Client: The target is a CoA-binding domain-containing protein from Rhodobacterales.

Target sequence: MLENPSDAEIYDLLATPLRIALVGASLNPARASHSVGNMLAGRGHHVVGVNPGHAGTPLFGQLIVARLEDVPGPVDMVDVFRQSDALPAIVETVITQMPSVKVIWTQLDVVHEEAAARARAAGLMVIQDRCPVIEYRRLF

Starting nanobody sequence: QLQLVESGGGLVQAGGSMRLSCAASGSIASYTMGWHRQAPGKQRELVAAILFGLTNDDDSVKGRFTISRDNTKNTVYLQMNSLKVEDTAVYYCARYGLLEDEPDYWGQGTQVTVSS

The two are predicted to dock like this:
Amino acid sequence: MLENPSDAEIYDLLATPLRIALVGASLNPARASHSVGNMLAGRGHHVVGVNPGHAGTPLFGQLIVARLEDVPGPVDMVDVFRQSDALPAIVETVITQMPSVKVIWTQLDVVHEEAAARARAAGLMVIQDRCPVIEYRRLF
Amino acid sequence: QLQLVESGGGLVQAGGSMRLSCAASGSIASYTMGWHRQAPGKQRELVAAILFGLTNDDDSVKGRFTISRDNTKNTVYLQMNSLKVEDTAVYYCARYGLLEDEPDYWGQGTQVTVSS
Repeated sequence: MLENPSDAEIYDLLATPLRIALVGASLNPARASHSVGNMLAGRGHHVVGVNPGHAGTPLFGQLIVARLEDVPGPVDMVDVFRQSDALPAIVETVITQMPSVKVIWTQLDVVHEEAAARARAAGLMVIQDRCPVIEYRRLF
Repeated sequence: QLQLVESGGGLVQAGGSMRLSCAASGSIASYTMGWHRQAPGKQRELVAAILFGLTNDDDSVKGRFTISRDNTKNTVYLQMNSLKVEDTAVYYCARYGLLEDEPDYWGQGTQVTVSS
């Protein structure tokens, strides 16, 4: 059903430092986005959290920004910890305002096939229903 | 309809150790699991959380408490060492939804009493 990239493609993606915009960032240490974001930062990725409610607060070694389009500098990957019905708006923001983005990655149970098709048609790599912690364990 | 059942609580002397267990009626492998506690007259607070092998501990228990899990048994543990009287509380196991800041399931709690 899901048209995720191959293991080799995911390995190659994760093997180099990325500039990541993490949508759904949280200061709650029990939230998956908090744990996964810190793990990614600890592996040398540049991770900027996106959360309107916590803009300006330090997290992942950067400051949280209110909106996805506010992330400073180029972004390689958008990592999504939001409900599936948020994906169309996220994809549209990426396509229209963030030309550096090459990858949209969604967390476990976050799947929106119409939004993914839209993103792929625009030339993006889309990874859905995957957790980077699992992929690192599985592939590295 | 996930059920979480805590066990292992009881009375222990200060400086002692205790291990709490939380048995889940279904798979918890992909979810953040947490231990919370509520001391008399206080708000319930997160003590430790685990997602896969990633752990976070509250500063008040850092170095003394260790959260762990055994996915083959659908069980989460809290190893509590160097216990202090202020650790006295009801301890609750909780599962967090994949995208939620609040637990979607709670256990009934187990009392831990640390005597001086």

Consultant: All the structures and binding outcomes here are computed predictions, and none is a laboratory measurement.

Client: What does T32Y do in the binder's CDR1?

Consultant: The modelled interface deteriorates sharply. T32 rests against the target's A30 and hydrogen-bonds to its backbone, whereas the tyrosine mutant has no reliable bound arrangement. The large ring probably cannot fit where threonine approaches the target's main chain. The starting design remains the current lead.

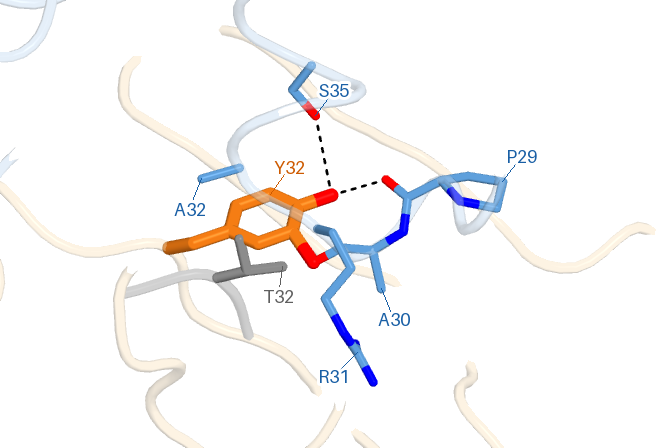
T32Y beside target residues P29 to A32 and S35, with the old side chain gray, the new one orange and the target's residues blue. Only one of the repeated predictions is pictured each time, with dashes for its possible hydrogen bonds; the text follows the consensus of the predictions, so the two can differ.

Client: What about S30L, in the same loop?

Consultant: This mutant is predicted to bind more tightly. Serine only grazes the target's L108, while leucine settles against it. The likely benefit is that the leucines shield each other's nonpolar surfaces from water. S30L joins the current lead.

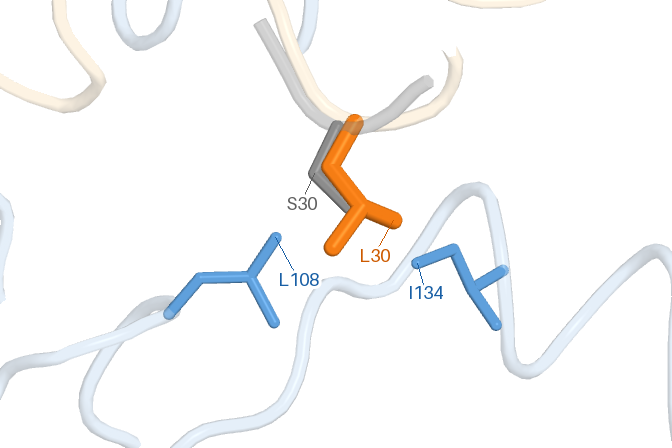
S30L with target residues L108 and I134.

Client: How does Y96I in CDR3 fare?

Consultant: Predicted binding is much weaker. Isoleucine still meets the target's A30, as tyrosine does, but the binder's A49 loses its contact with that residue. New contacts from binder L54 to target V133 and from binder D101 to target R31 do not compensate. The aromatic ring may support the fit around A30, and Y96 stays.

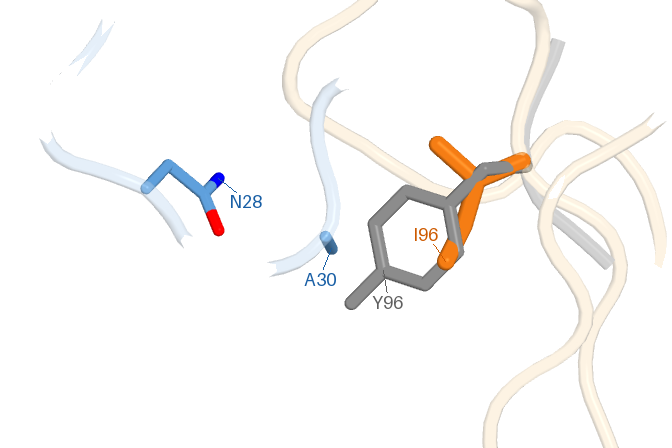
Y96I with target residues N28 and A30.

Client: And E100S, further along CDR3?

Consultant: The modelled interface improves. Both side chains only brush the target's R31, so the contacts do not explain the gain. A small polar residue may simply suit this loop better, even with an arginine nearby that could attract glutamate. The current lead becomes S30L/E100S.

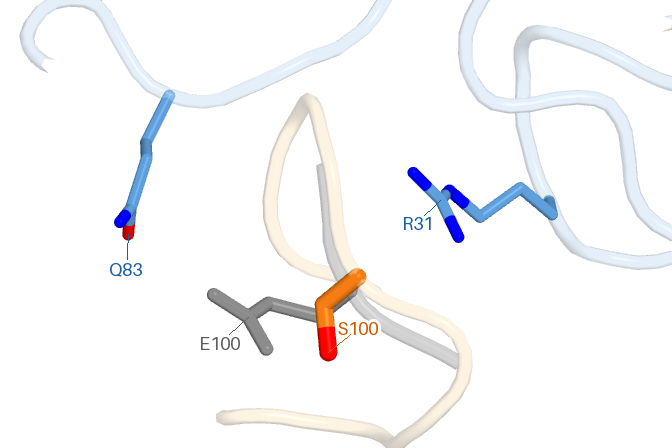
E100S near target residues R31 and Q83.

Client: Back in CDR1, what happens with T32L?

Consultant: The mutant is predicted to bind far more weakly, and it cannot be placed on the target with any certainty. Leucine lacks the hydroxyl that threonine offers the backbone of target A30, and it needs more room. As with tyrosine, both differences could matter. T32 is kept.

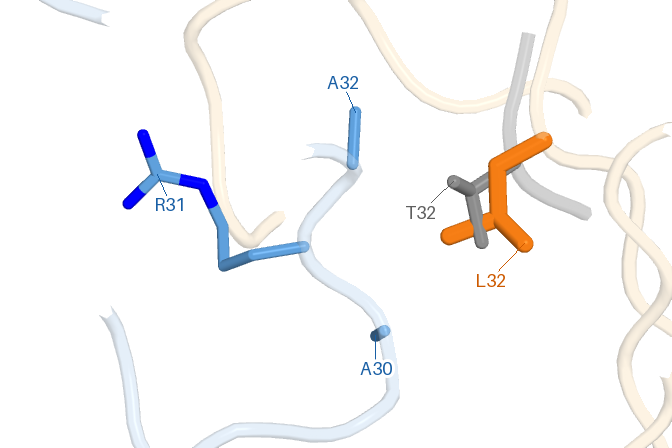
T32L beside target residues A30, R31 and A32.

Client: What is the effect of F52D in CDR2?

Consultant: It makes the modelled interface much worse. F52 lies on a hydrophobic patch formed by the target's C131, V133 and I134. Aspartate keeps V133 and forms a salt bridge with target R137, but gives up C131 and I134. Elsewhere, binder L54 reaches V133 and binder N56 gains hydrogen bonds to target S35 and the P29 backbone, while binder D101 loses its bond to target S26. The new polar interactions apparently cannot repay the cost of putting a charge on a nonpolar patch. F52 stays.

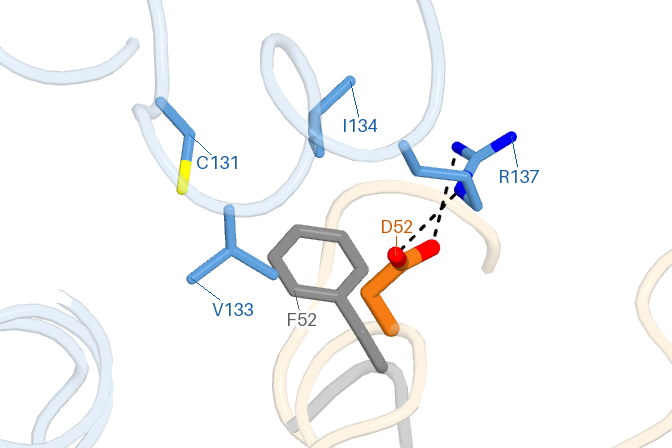
F52D with target residues C131, V133, I134 and R137.

Client: And the nearby mutation L54N?

Consultant: Expected binding drops steeply. In the current lead, L54 leans on S35 in a target helix, but with asparagine no dependable complex emerges. The side chains are similar in size, which points to lost hydrophobic character as the cause. Leucine is retained.

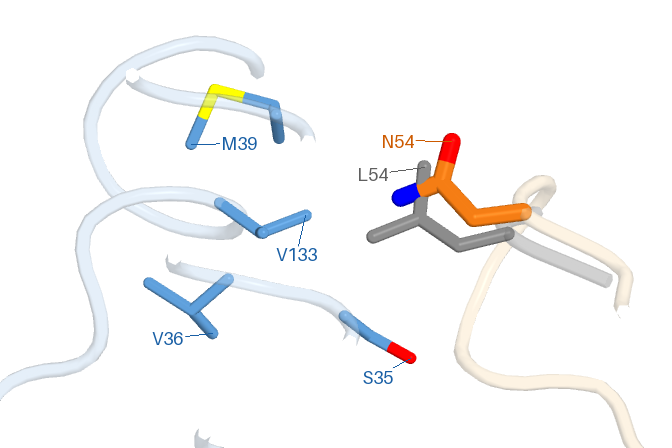
L54N with target residues S35, V36, M39 and V133.

Client: What does S100L do in CDR3?

Consultant: The modelled interface deteriorates badly. Leucine, like serine, hardly engages the target's R31, but the neighbouring binder residue D101 loses its hydrogen bond to target S26. Since serine outperforms both glutamate and leucine, a larger side chain here may disturb how the loop sits. The current lead keeps S100.

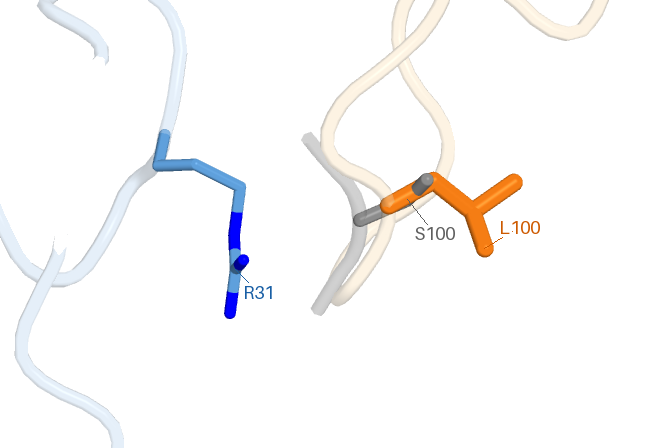
S100L near target residue R31.

Client: How about N56Y in CDR2?

Consultant: Tighter binding is predicted. Asparagine and tyrosine both contact the target's P29, so the partner is unchanged. Aromatic rings often stack well against proline, and tyrosine plausibly gives it a broader, better-matched surface. The current lead is now S30L/N56Y/E100S.

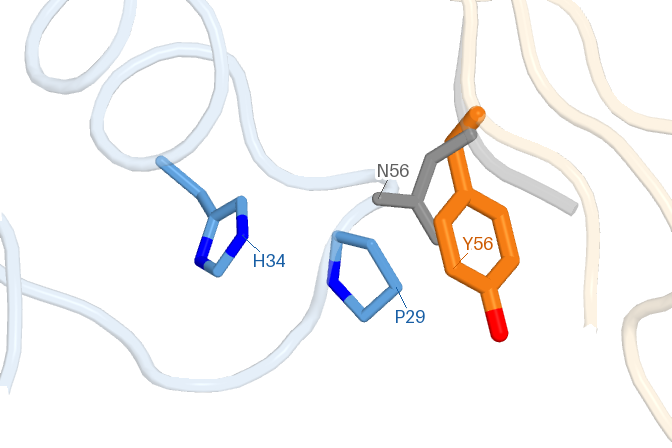
N56Y with target residues P29 and H34.

Client: And Y56L at that same position?

Consultant: That mutant is expected to bind much more weakly. Y56 sits against target P29, whereas leucine leaves the binder without a convincing placement. Hydrophobicity alone seems insufficient. Tyrosine and asparagine both have flat groups and can form hydrogen bonds, and either property might matter here. Y56 stays.

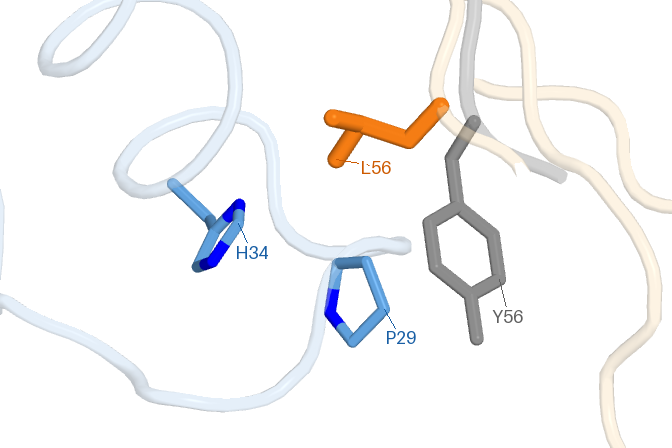
Y56L with target residues P29 and H34.

Client: What comes of L54K in CDR2?

Consultant: A large loss in predicted binding. L54 now nestles among the target's S35, M39 and V133, and the lysine mutant has no trustworthy docked structure. Burying a charge in these mostly nonpolar surroundings is probably costly. Together with L54N, this suggests that the position needs a hydrophobic side chain, and L54 remains.

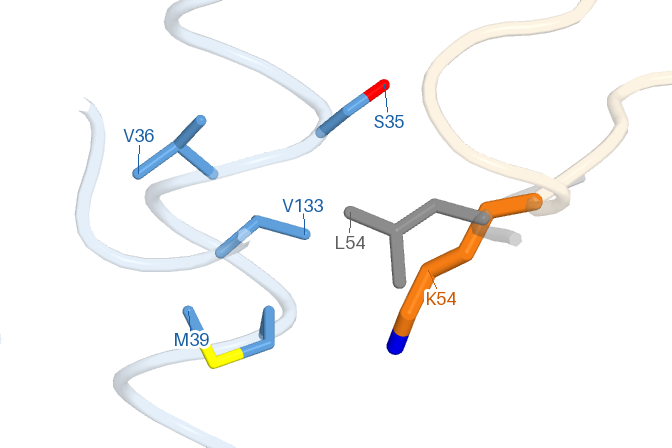
L54K with target residues S35, V36, M39 and V133.

Client: How does L30I in CDR1 compare?

Consultant: Predicted binding is essentially unchanged. Isoleucine meets the target's L108 just as leucine does, so this spot seems to reward nonpolar bulk without being particular about branching. The current lead keeps L30.

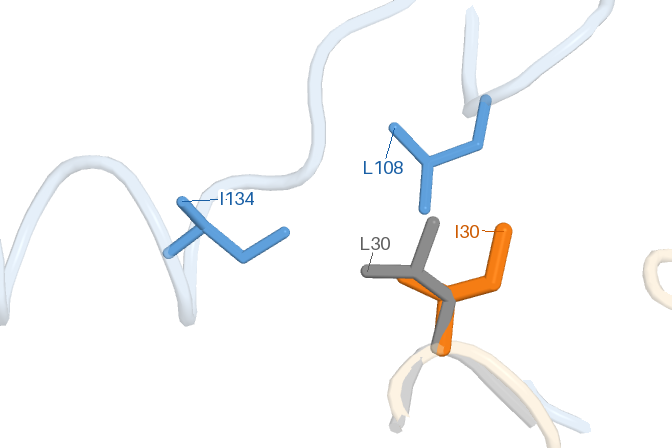
L30I with target residues L108 and I134.

Client: What about L98P in CDR3?

Consultant: The modelled interface deteriorates. Leucine presses against the target's L108, while proline only skims target A32, L108 and D109. Proline has less reach and restricts the backbone, either of which could account for the loss. L98 is retained.

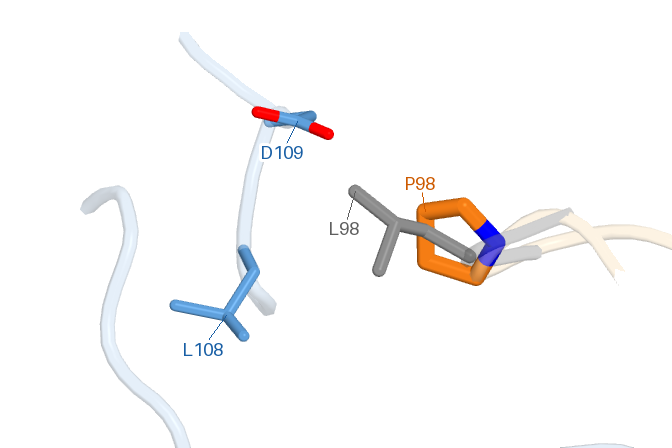
L98P with target residues L108 and D109.

Client: And F52I in CDR2?

Consultant: The modelled interface holds about level. Isoleucine keeps the target's V133 and I134, and trades C131 for contact with target R137. Set beside F52D, this suggests that nonpolar coverage matters more here than an aromatic ring. With no clear gain, F52 stays.

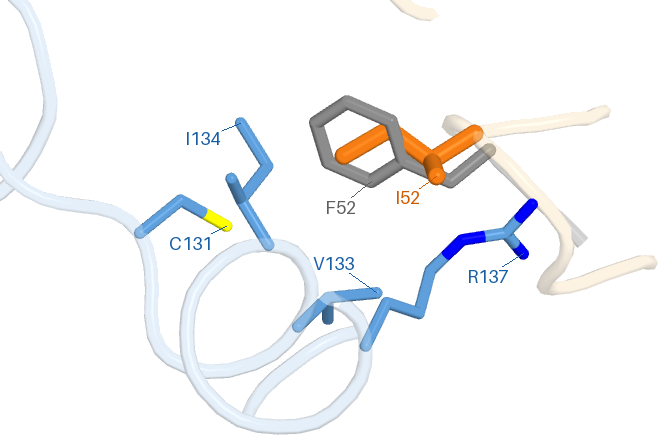
F52I with target residues C131, V133, I134 and R137.

Client: What does A29S do in CDR1?

Consultant: The mutant is predicted to bind about as tightly as the current lead. Neither alanine nor serine makes a lasting contact with the target, which probably explains why the added hydroxyl matters little. A29 is kept.

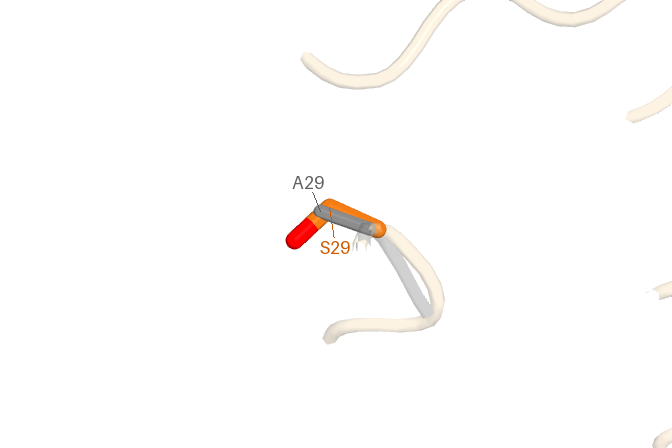
A29S in the binder, with no target residue close enough to be drawn.

Client: How does T32V fare in that loop?

Consultant: It is predicted to bind more weakly. Valine keeps contact with the target's A30 and also touches target A32, but the hydrogen bond to the A30 backbone is gone. Valine is nearly threonine's shape, with a methyl in place of the hydroxyl, so the comparison suggests that the bond itself is valuable. The larger losses with leucine and tyrosine imply a size limit as well. T32 stays.

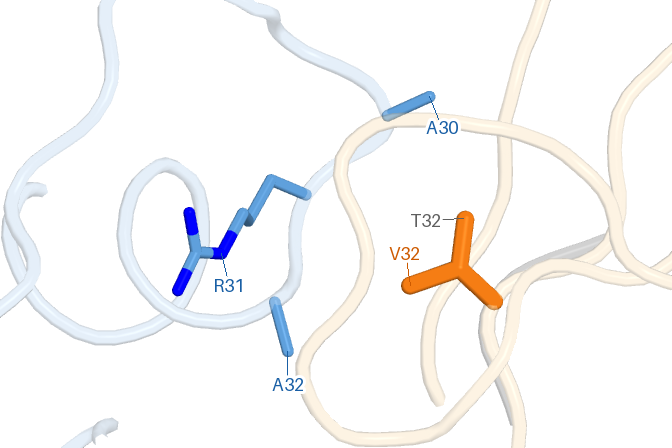
T32V beside target residues A30, R31 and A32.

Client: Which design comes out best overall?

Consultant: The S30L/N56Y/E100S mutant. It is predicted to bind far more tightly than the starting design, and its interface is modelled with confidence.

Its sequence: QLQLVESGGGLVQAGGSMRLSCAASGSIALYTMGWHRQAPGKQRELVAAILFGLTYDDDSVKGRFTISRDNTKNTVYLQMNSLKVEDTAVYYCARYGLLSDEPDYWGQGTQVTVSS

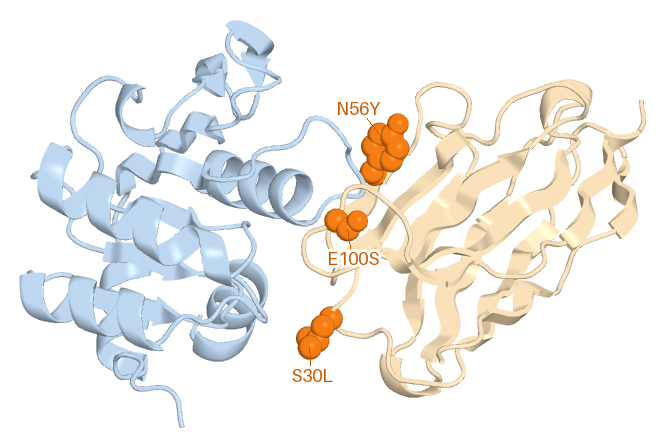
The whole final complex, with the target pale blue, the binder pale orange and the side chains of S30L/N56Y/E100S as orange spheres.

Client: So what does this target want from a binder?

Consultant: The predictions favor a close fit to the target's loop from S26 to R31, with hydrophobic coverage of the surfaces beside it. At target A30, they favor a small hydrogen-bonding threonine at binder position 32 and tyrosine at 96, with binder A49 alongside. Target P29 is best served by tyrosine at binder position 56. The binder's D101 hydrogen-bonds to target S26 and N28 and forms a salt bridge with R31. Binder L99 makes a backbone hydrogen bond with R31 and lies against target F81, R82, Q107 and V110. No mutant alters A49, L99 or D101, so their importance is inferred from contacts alone.

For hydrophobic coverage, the favored binder residues are leucine or isoleucine at 30 and leucine at 98, both against target L108, and phenylalanine or isoleucine at 52, against target V133 and I134. Leucine at binder position 54 covers target S35, M39 and V133, with binder L51 nearby on target A32 and S35. Binder position 100 makes little contact and does best with a small serine.

Within the binder, the predictions argue against added bulk or a missing hydroxyl at 32, aspartate at 52, polar or charged residues at 54, aliphatic replacements for the tyrosines at 56 and 96, proline at 98, and larger side chains at 100.